A minibinder against lumazine synthase from Herpetosiphon aurantiacus

The starting design is a 69-residue minibinder that sets a strand, a loop and a helix against its target, 6,7-dimethyl-8-ribityllumazine synthase from Herpetosiphon aurantiacus. All structures here are computed, and every verdict on binding comes from a predicted interface, never a measurement.

Target sequence: MNVIEGNLIGTGLRVAIVIARWNDFIGGNLLEGAVNTLKRHGVNDDDISVAWCPGSYEIPLVVKKIAERGQHDAIITLGAVIRGATSHYEVVVNAVSSGVTKVMHDTGIPVLLGVLTTDTIEQAIERAGTKAGNKGSECAVAAIEMANLLKQL

Starting binder: DRYLEVKIGNLLFRFEKEGNEVYFVAPRILPDENGNYIKPSDISAEEYLEAARKAKESLLKYLREKGEI

Predicted starting complex, target first:
Amino acid sequence: MNVIEGNLIGTGLRVAIVIARWNDFIGGNLLEGAVNTLKRHGVNDDDISVAWCPGSYEIPLVVKKIAERGQHDAIITLGAVIRGATSHYEVVVNAVSSGVTKVMHDTGIPVLLGVLTTDTIEQAIERAGTKAGNKGSECAVAAIEMANLLKQL
Amino acid sequence: DRYLEVKIGNLLFRFEKEGNEVYFVAPRILPDENGNYIKPSDISAEEYLEAARKAKESLLKYLREKGEI
Repeated sequence: MNVIEGNLIGTGLRVAIVIARWNDFIGGNLLEGAVNTLKRHGVNDDDISVAWCPGSYEIPLVVKKIAERGQHDAIITLGAVIRGATSHYEVVVNAVSSGVTKVMHDTGIPVLLGVLTTDTIEQAIERAGTKAGNKGSECAVAAIEMANLLKQL
Repeated sequence: DRYLEVKIGNLLFRFEKEGNEVYFVAPRILPDENGNYIKPSDISAEEYLEAARKAKESLLKYLREKGEI
């Protein structure tokens, strides 16, 4: 059996982060989790790029532009979409999910989906913690693994 | 039944209204008076949640006084 897997050594990897400014308390804590985890795994600070956009709906376009330049080994998306009274939540969530998936397919660049989709602010804060779990940190580990995996394929 | 906003210091809370209920949808930390962004880690979760609660209470009071709920 030939097993192909990406290790968690971030040395030499170039990682872009695209983050939405709406819900930026939550997003900022996700960003700190992601950046700290990337550095803990050996990614150099100078090889981490952070792009802020207005909202989660805009994330796929920014991701597309970054991916098309071919300057990064992985892209992490961060943000939070909190359910409101209307279908706006589903529109934004579907647009992000679909747009990110299309960019990965079109470019072959791994794009990690760290946009939280929750019913409440409290639920989102729980997923952006430092001790109880941080989705940004989880995405950083997955970004390193995916980048290293794809280099073997 | 569009967005309603309440500001507590530099914290902006955006809500949607449906019937007699309001829902948090897109809060934001506004830049300071010089246009500089405020680092999210400079705000504790407790401070943030307390401001969110006050924002919701203030909005509900306003809506009741206007007869909209």

The binder's third strand runs along the target from Arg21 to Phe25. Its Pro27 makes a main-chain hydrogen bond with target Asn23, and the backbone of its Ile29 bonds to target Asp24. Binder Arg14, Ala26 and Arg28 lie against target Trp22, while Ile29, Pro40, Ile43 and Tyr48 gather around target Phe25. The binder's helix also covers the target helix bearing Ile121, Glu122 and Ile125. To one side, binder Glu16, Glu18 and Tyr23 meet the target loop from Gly84 to Thr86. This design is the first incumbent, the best so far, on which a variant is built and against which it is judged.

1. Predicted affinity following A26G/A45V turns out lower. In the incumbent, Ala26 on the third strand rests against target Trp22, and Ala45 in the helix grazes target Phe25 and Ile125. Glycine removes a methyl group and valine adds bulk, but the variant cannot be placed reliably on the target, and either swap could be responsible.

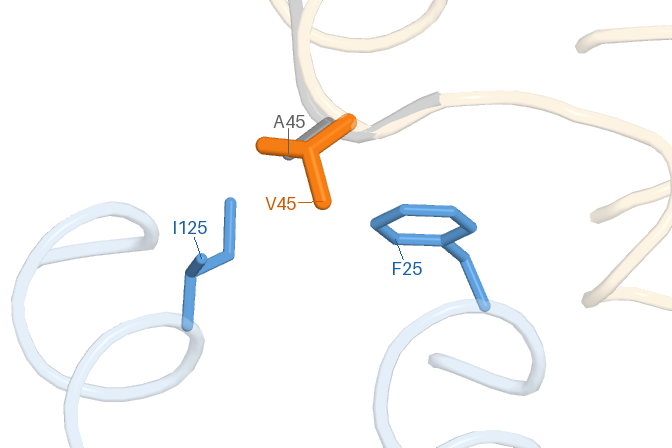
The A45V swap beside target Phe25 and Ile125, with the old side chain in gray, the new one in orange and target residues in blue. Only one of the repeated predictions is pictured each time, with dashes for its possible hydrogen bonds; some don't hold up in repeat predictions, and the text doesn't count them.

2. The K39E variant is predicted to lose affinity. Lys39 sits in the binder's loop with no lasting target contact, and the glutamate version has no dependable docked position. The charge reversal may matter at longer range, but the contacts do not explain the loss.

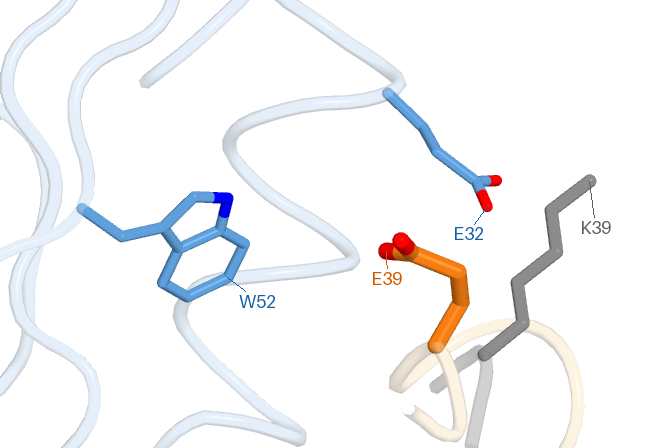
K39E laid onto the earlier design's pose, with target Glu32 and Trp52.

3. With I43Q present, the binder's modelled hold on the target loosens sharply. Ile43 reaches from the loop to the ring of target Phe25. The variant's placement is uncertain, but a polar amide is probably a poor substitute for a branched hydrocarbon in this nonpolar cluster.

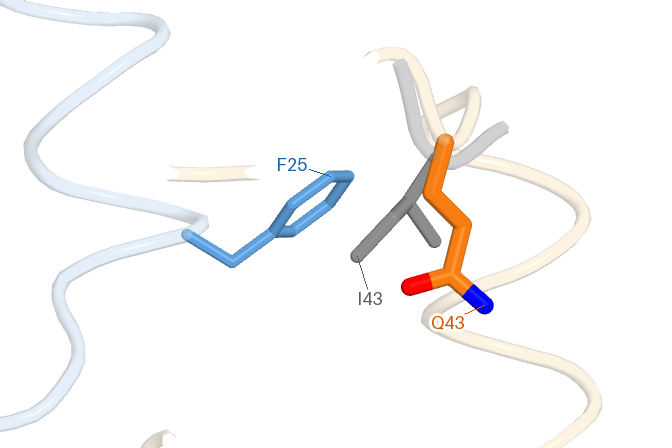
I43Q next to target Phe25.

4. Computed affinity following L12F/L49R comes out lower. Leu12, on the second strand, has no steady partner on the target, whereas Leu49 in the helix lies against target Glu122 and Ile125. Arginine might pair with that glutamate, yet it also brings charge to a partly nonpolar patch. No convincing binding mode emerges, and the swaps cannot be separated.

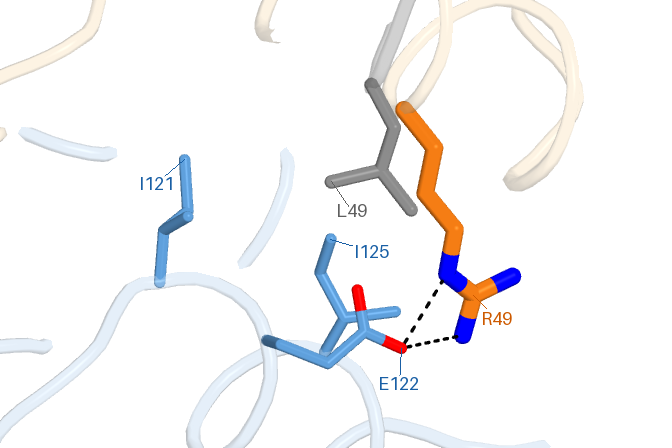
L49R with target Ile121, Glu122 and Ile125.

5. The R28Y variant loses affinity in the prediction. Arg28, on the third strand, lies along target Arg21 and Trp22, close to the former's positive charge. Tyrosine would remove that repulsion, but the variant fails to settle in a defined position. The long, flexible arginine may fit this surface better than a rigid ring.

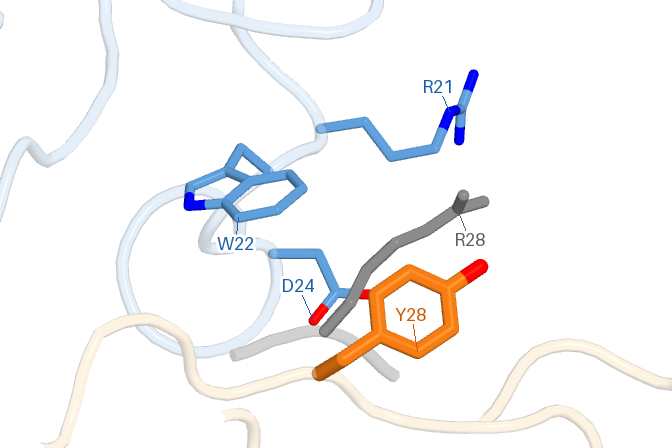
R28Y among target Arg21, Trp22 and Asp24.

6. Given R28D, the binder's hold is expected to loosen. Aspartate offers the opposite charge to target Arg21, yet the docking is again unresolved. Taken with the tyrosine result, this suggests that arginine's reach and its contact with target Trp22 are worth more than relief from a like charge.

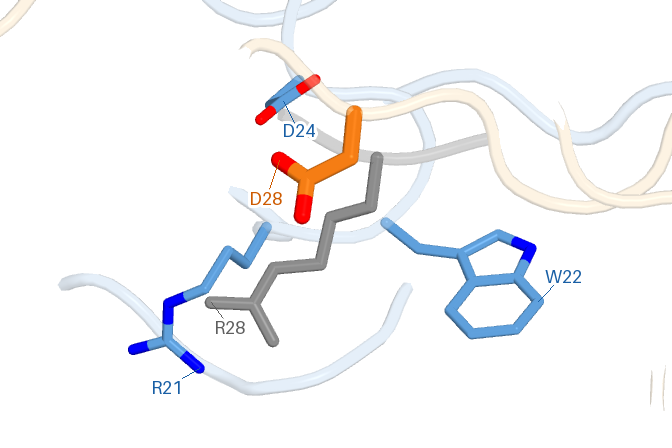
R28D with target Arg21, Trp22 and Asp24.

7. Predicted affinity following P27G/S44T turns out much higher. Gly27 keeps the strand's main-chain bond to target Asn23, and its backbone now bonds to that residue's side chain too, plausibly because glycine has the amide hydrogen that proline lacks. Thr44 in the loop only brushes target Phe25, as serine did. Elsewhere, binder Phe24 gains contact with target Ile82, and Leu49 with target Ile121. The contacts point toward the glycine, but neither swap is tested alone. Both are carried forward in the new incumbent.

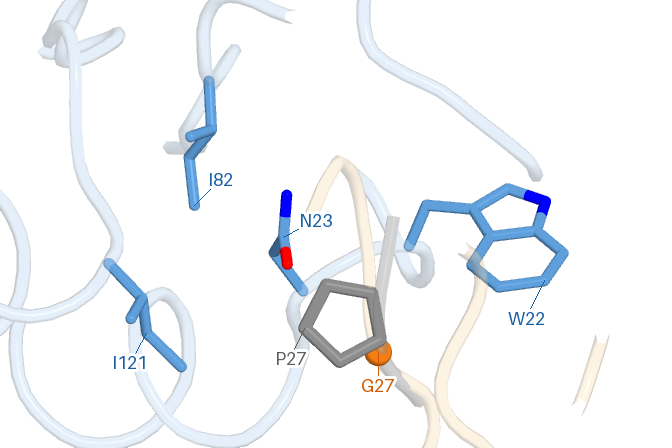
P27G with target Trp22, Asn23, Ile82 and Ile121.

8. The E5R/E16P variant is computed to lose affinity. Glu16, on the second strand, hydrogen-bonds to the backbone of target Ala85 and Thr86, while proline merely skims Ala85 and is ill suited to a strand. On the first strand, Arg5 gives up the faint contact that Glu5 had with target Trp22. The lost bonds are a likely cause, though the arginine may contribute.

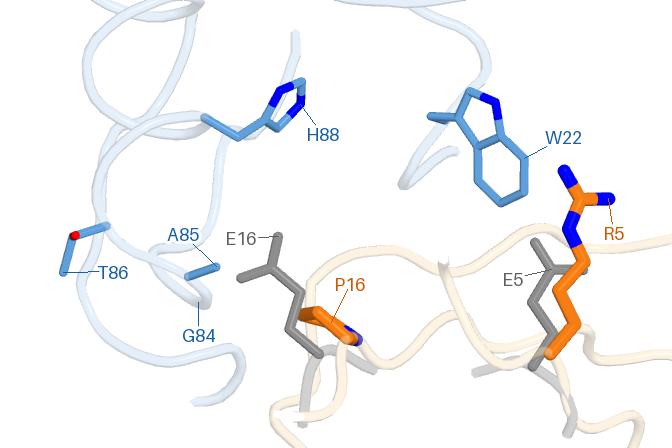
E16P and E5R with target Trp22, Gly84, Ala85, Thr86 and His88.

9. With Y48H in place, the predicted hold loosens greatly. From the helix, Tyr48 spans target Phe25 and Ile121, but histidine reaches only Phe25. Binder Ile43 also loses Phe25 and Leu49 loses Ile121, while Tyr37 and Pro40 settle against target Arg21 and Asp24, respectively. The smaller, more polar ring seems unable to hold the nonpolar cluster together.

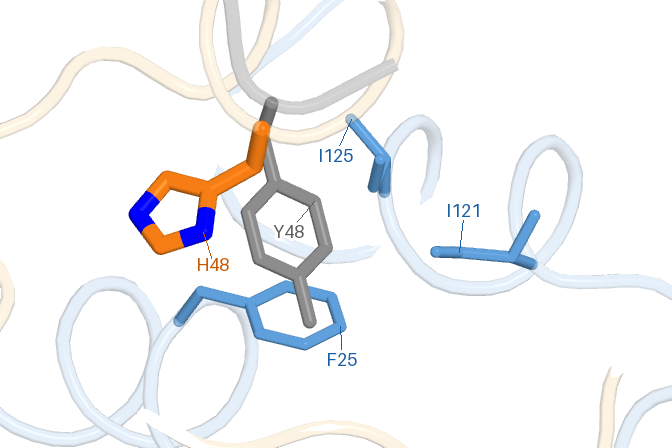
Y48H facing target Phe25, Ile121 and Ile125.

10. Modelled affinity following G27M is far lower. The backbone bonds to target Asn23 survive, and methionine adds a contact with target Phe25. However, binder Ile29 and Pro40 lose that same ring, and Leu49 slips off target Ile121. A long side chain here appears to displace neighbors that served the interface better.

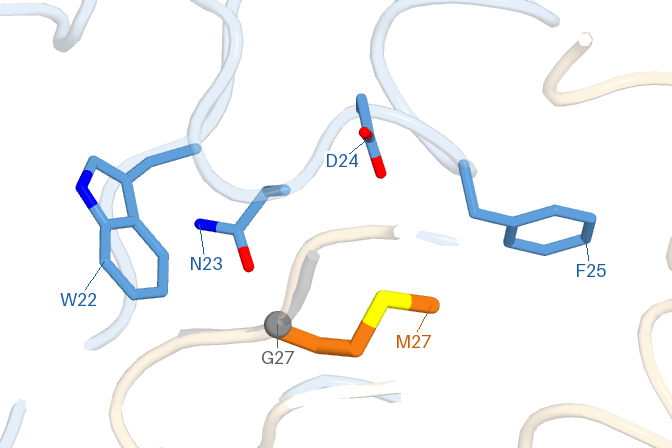
G27M with target Trp22, Asn23, Asp24 and Phe25.

11. The Y48F/R64K variant loses predicted affinity. Like histidine, Phe48 keeps target Phe25 but not Ile121, and binder Pro40 and Ile43 come away from Phe25 even as binder Phe24 meets it. Position 64, farther along the helix, has no steady target contact as arginine or lysine. The missing hydroxyl is therefore the likelier cause, though it is not isolated.

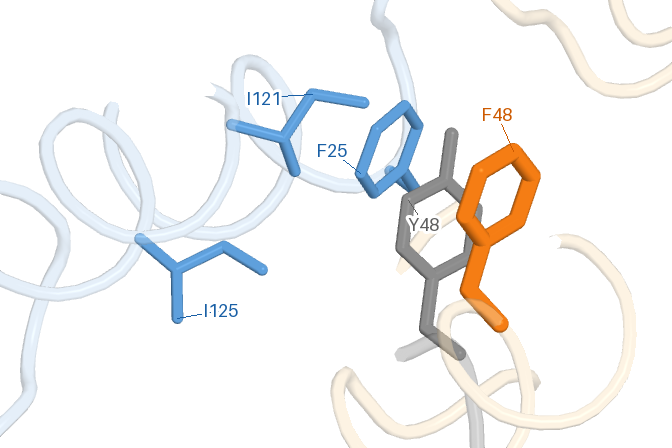
Y48F with target Phe25, Ile121 and Ile125.

12. Provided Y37E is present, the binder's hold is predicted to tighten. Tyr37 in the loop only grazes target Arg21 in the incumbent, and glutamate makes no persistent contact at all. What appears instead is a salt bridge from binder Arg28 to target Asp24. Removing the ring may free Arg28, or the acid may ease the crowding of positive charge near Arg21. This variant becomes the incumbent.

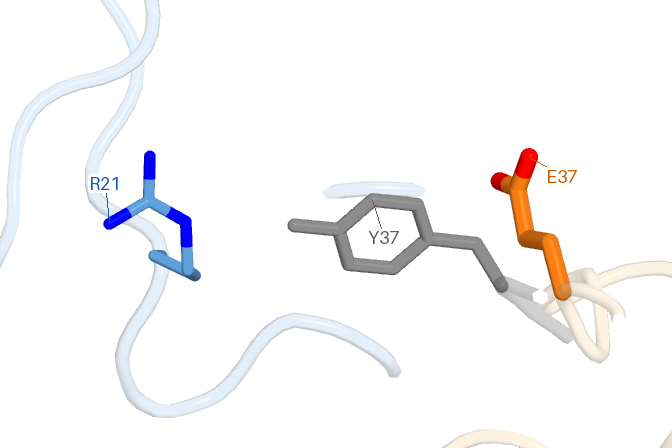
Y37E near target Arg21.

13. Computed affinity following I29F turns out lower. Phenylalanine keeps the strand's backbone bond to target Asp24 and its contacts with Asp24 and Phe25. Binder Ala45 moves against Phe25 and Glu16 gains a bond to target Thr86, but the Arg28 salt bridge disappears. The larger ring may shift the fit enough to break it.

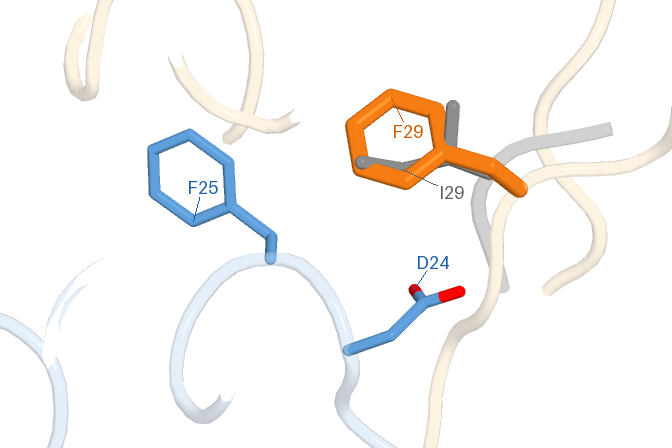
I29F beside target Asp24 and Phe25.

14. The K17L variant keeps about the same predicted affinity. Lys17, on the second strand, has only a glancing contact with target Ala85, and leucine has none that lasts. The lysine seems to contribute little, and the incumbent stays.

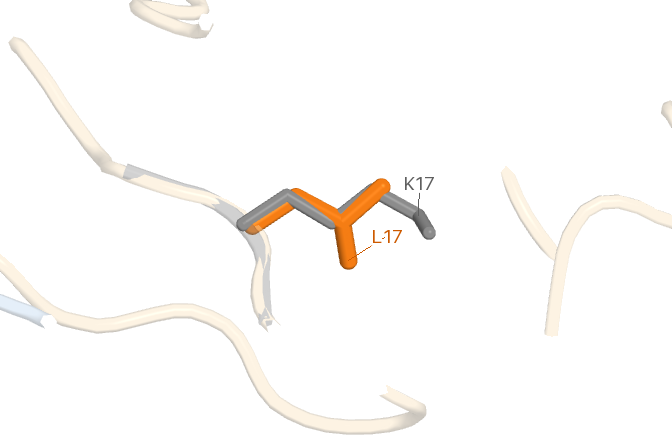
K17L, with no target residue near enough to be drawn.

15. With L12K/I29F present, the modelled hold loosens. Lys12 lies more fully against target Trp22 than leucine did, while Phe29 keeps its contacts with target Asp24 and Phe25. As with I29F alone, the salt bridge from binder Arg28 is lost, and the lysine's added contact does not rescue the design.

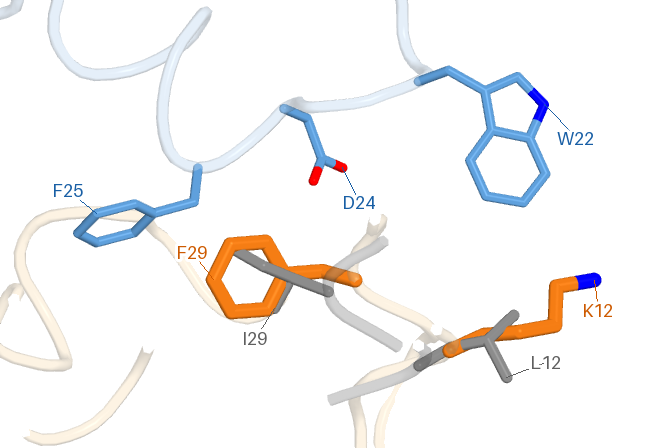
I29F and L12K with target Trp22, Asp24 and Phe25.

16. Predicted affinity following A26G/I29P is much lower. Gly26 only skims target Trp22 and Asn23, where alanine sat firmly on the tryptophan. Pro29 still touches target Asp24 but has no amide hydrogen to donate, and it loses both the backbone bond and the contact with target Phe25. The Arg28 salt bridge goes too. Both swaps strip contacts from the central strand, so either may account for the drop.

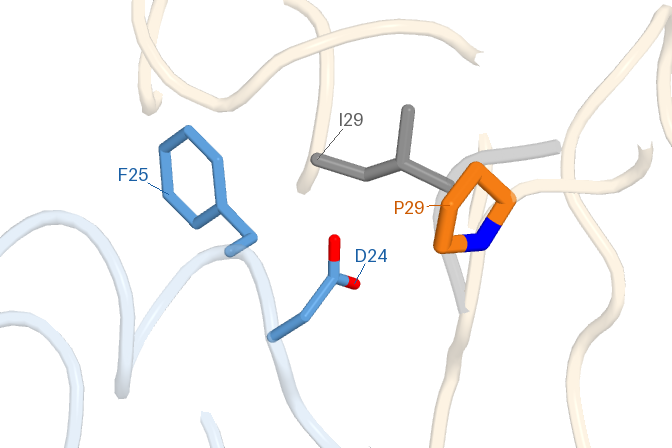
I29P with target Asp24 and Phe25.

17. The K17F/G27Q variant is predicted to lose a great deal of affinity. Gln27 retains the bonds to target Asn23, lies against Asn23 and Phe25, and adds hydrogen bonds to Asp24 and the Phe25 backbone. Phe17 makes no steady contact. Across the interface, binder Glu16 loses the backbone of target Thr86 and Glu18 leaves target Ala85. Since leucine was tolerated at 17 and methionine was costly at 27, glutamine is the stronger suspect, perhaps wedging the binder out of position.

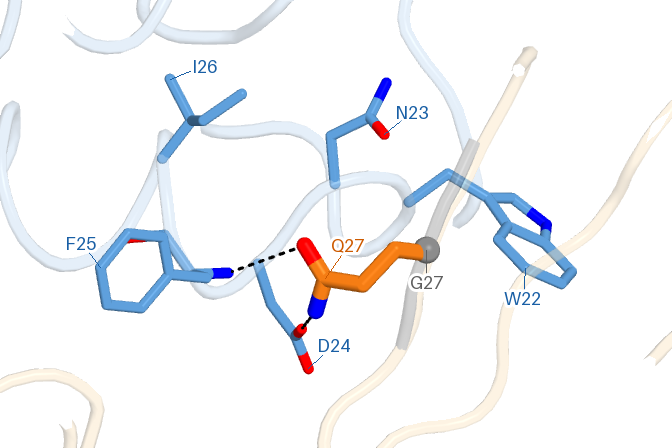
G27Q with target Trp22, Asn23, Asp24, Phe25 and Ile26.

18. Given E5R/E16L, the computed hold loosens. This time Arg5 rests on target Trp22, and Leu16 lies against target Ala85, but leucine's side chain cannot make glutamate's bonds to the loop backbone. Both replacements of Glu16 lose those bonds, which suggests that they matter, although both come with E5R.

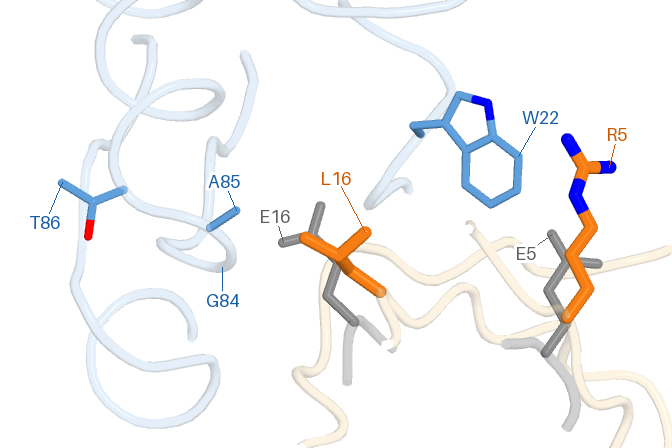
E16L and E5R with target Trp22, Gly84, Ala85 and Thr86.

19. Predicted affinity following A45V turns out essentially unchanged. Valine in the helix makes fuller contact with target Phe25 and Ile125 than alanine does, to no clear benefit, and the incumbent stays. This tolerance hints that A26G caused the loss in the first variant, though the background has since changed.

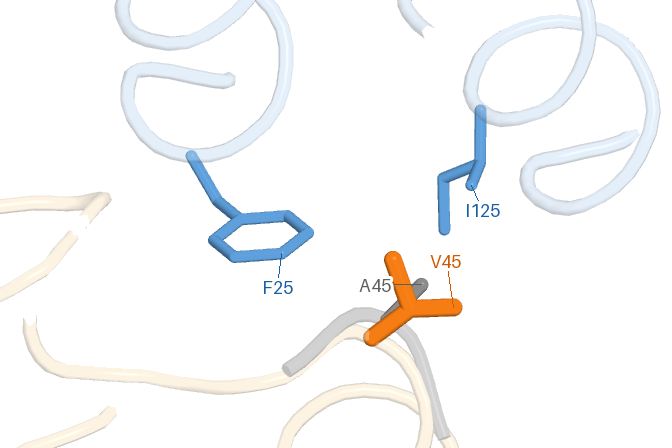
A45V against target Phe25 and Ile125.

The best design overall is variant 12, which carries P27G/Y37E/S44T. Its interface is modelled with confidence, and it is predicted to bind far better than the start.

Final binder: DRYLEVKIGNLLFRFEKEGNEVYFVAGRILPDENGNEIKPSDITAEEYLEAARKAKESLLKYLREKGEI

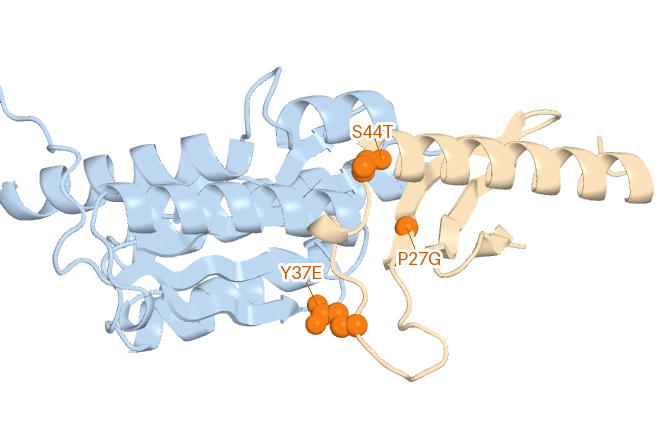
The whole final complex, with the target in pale blue, the binder in pale orange and the side chains that differ from the start as orange spheres.

For this target, the predictions favor a binder strand whose backbone can bond to target Asn23 and Asp24. That means glycine at binder position 27, where long side chains fare badly despite adding contacts, and isoleucine at 29 in preference to phenylalanine or proline. Alanine at 26 and arginine at 28 cover target Trp22. The arginine is worth keeping despite nearby target Arg21, and it bridges to target Asp24 once position 37 is glutamate instead of tyrosine.

Around target Phe25, Ile121 and Ile125, the models prefer a closely fitted, largely nonpolar group of Pro40, Ile43, Tyr48 and Leu49, with tyrosine's full length at 48. On less direct evidence, they also favor Glu16 for bonding to the backbone of target Ala85 and Thr86. Binder positions 17 and 45 accept modest nonpolar swaps without gain. The changes to avoid are polar replacements in the Phe25 cluster, an acid at 28 or 39, and added bulk that wins a local contact at its neighbors' expense.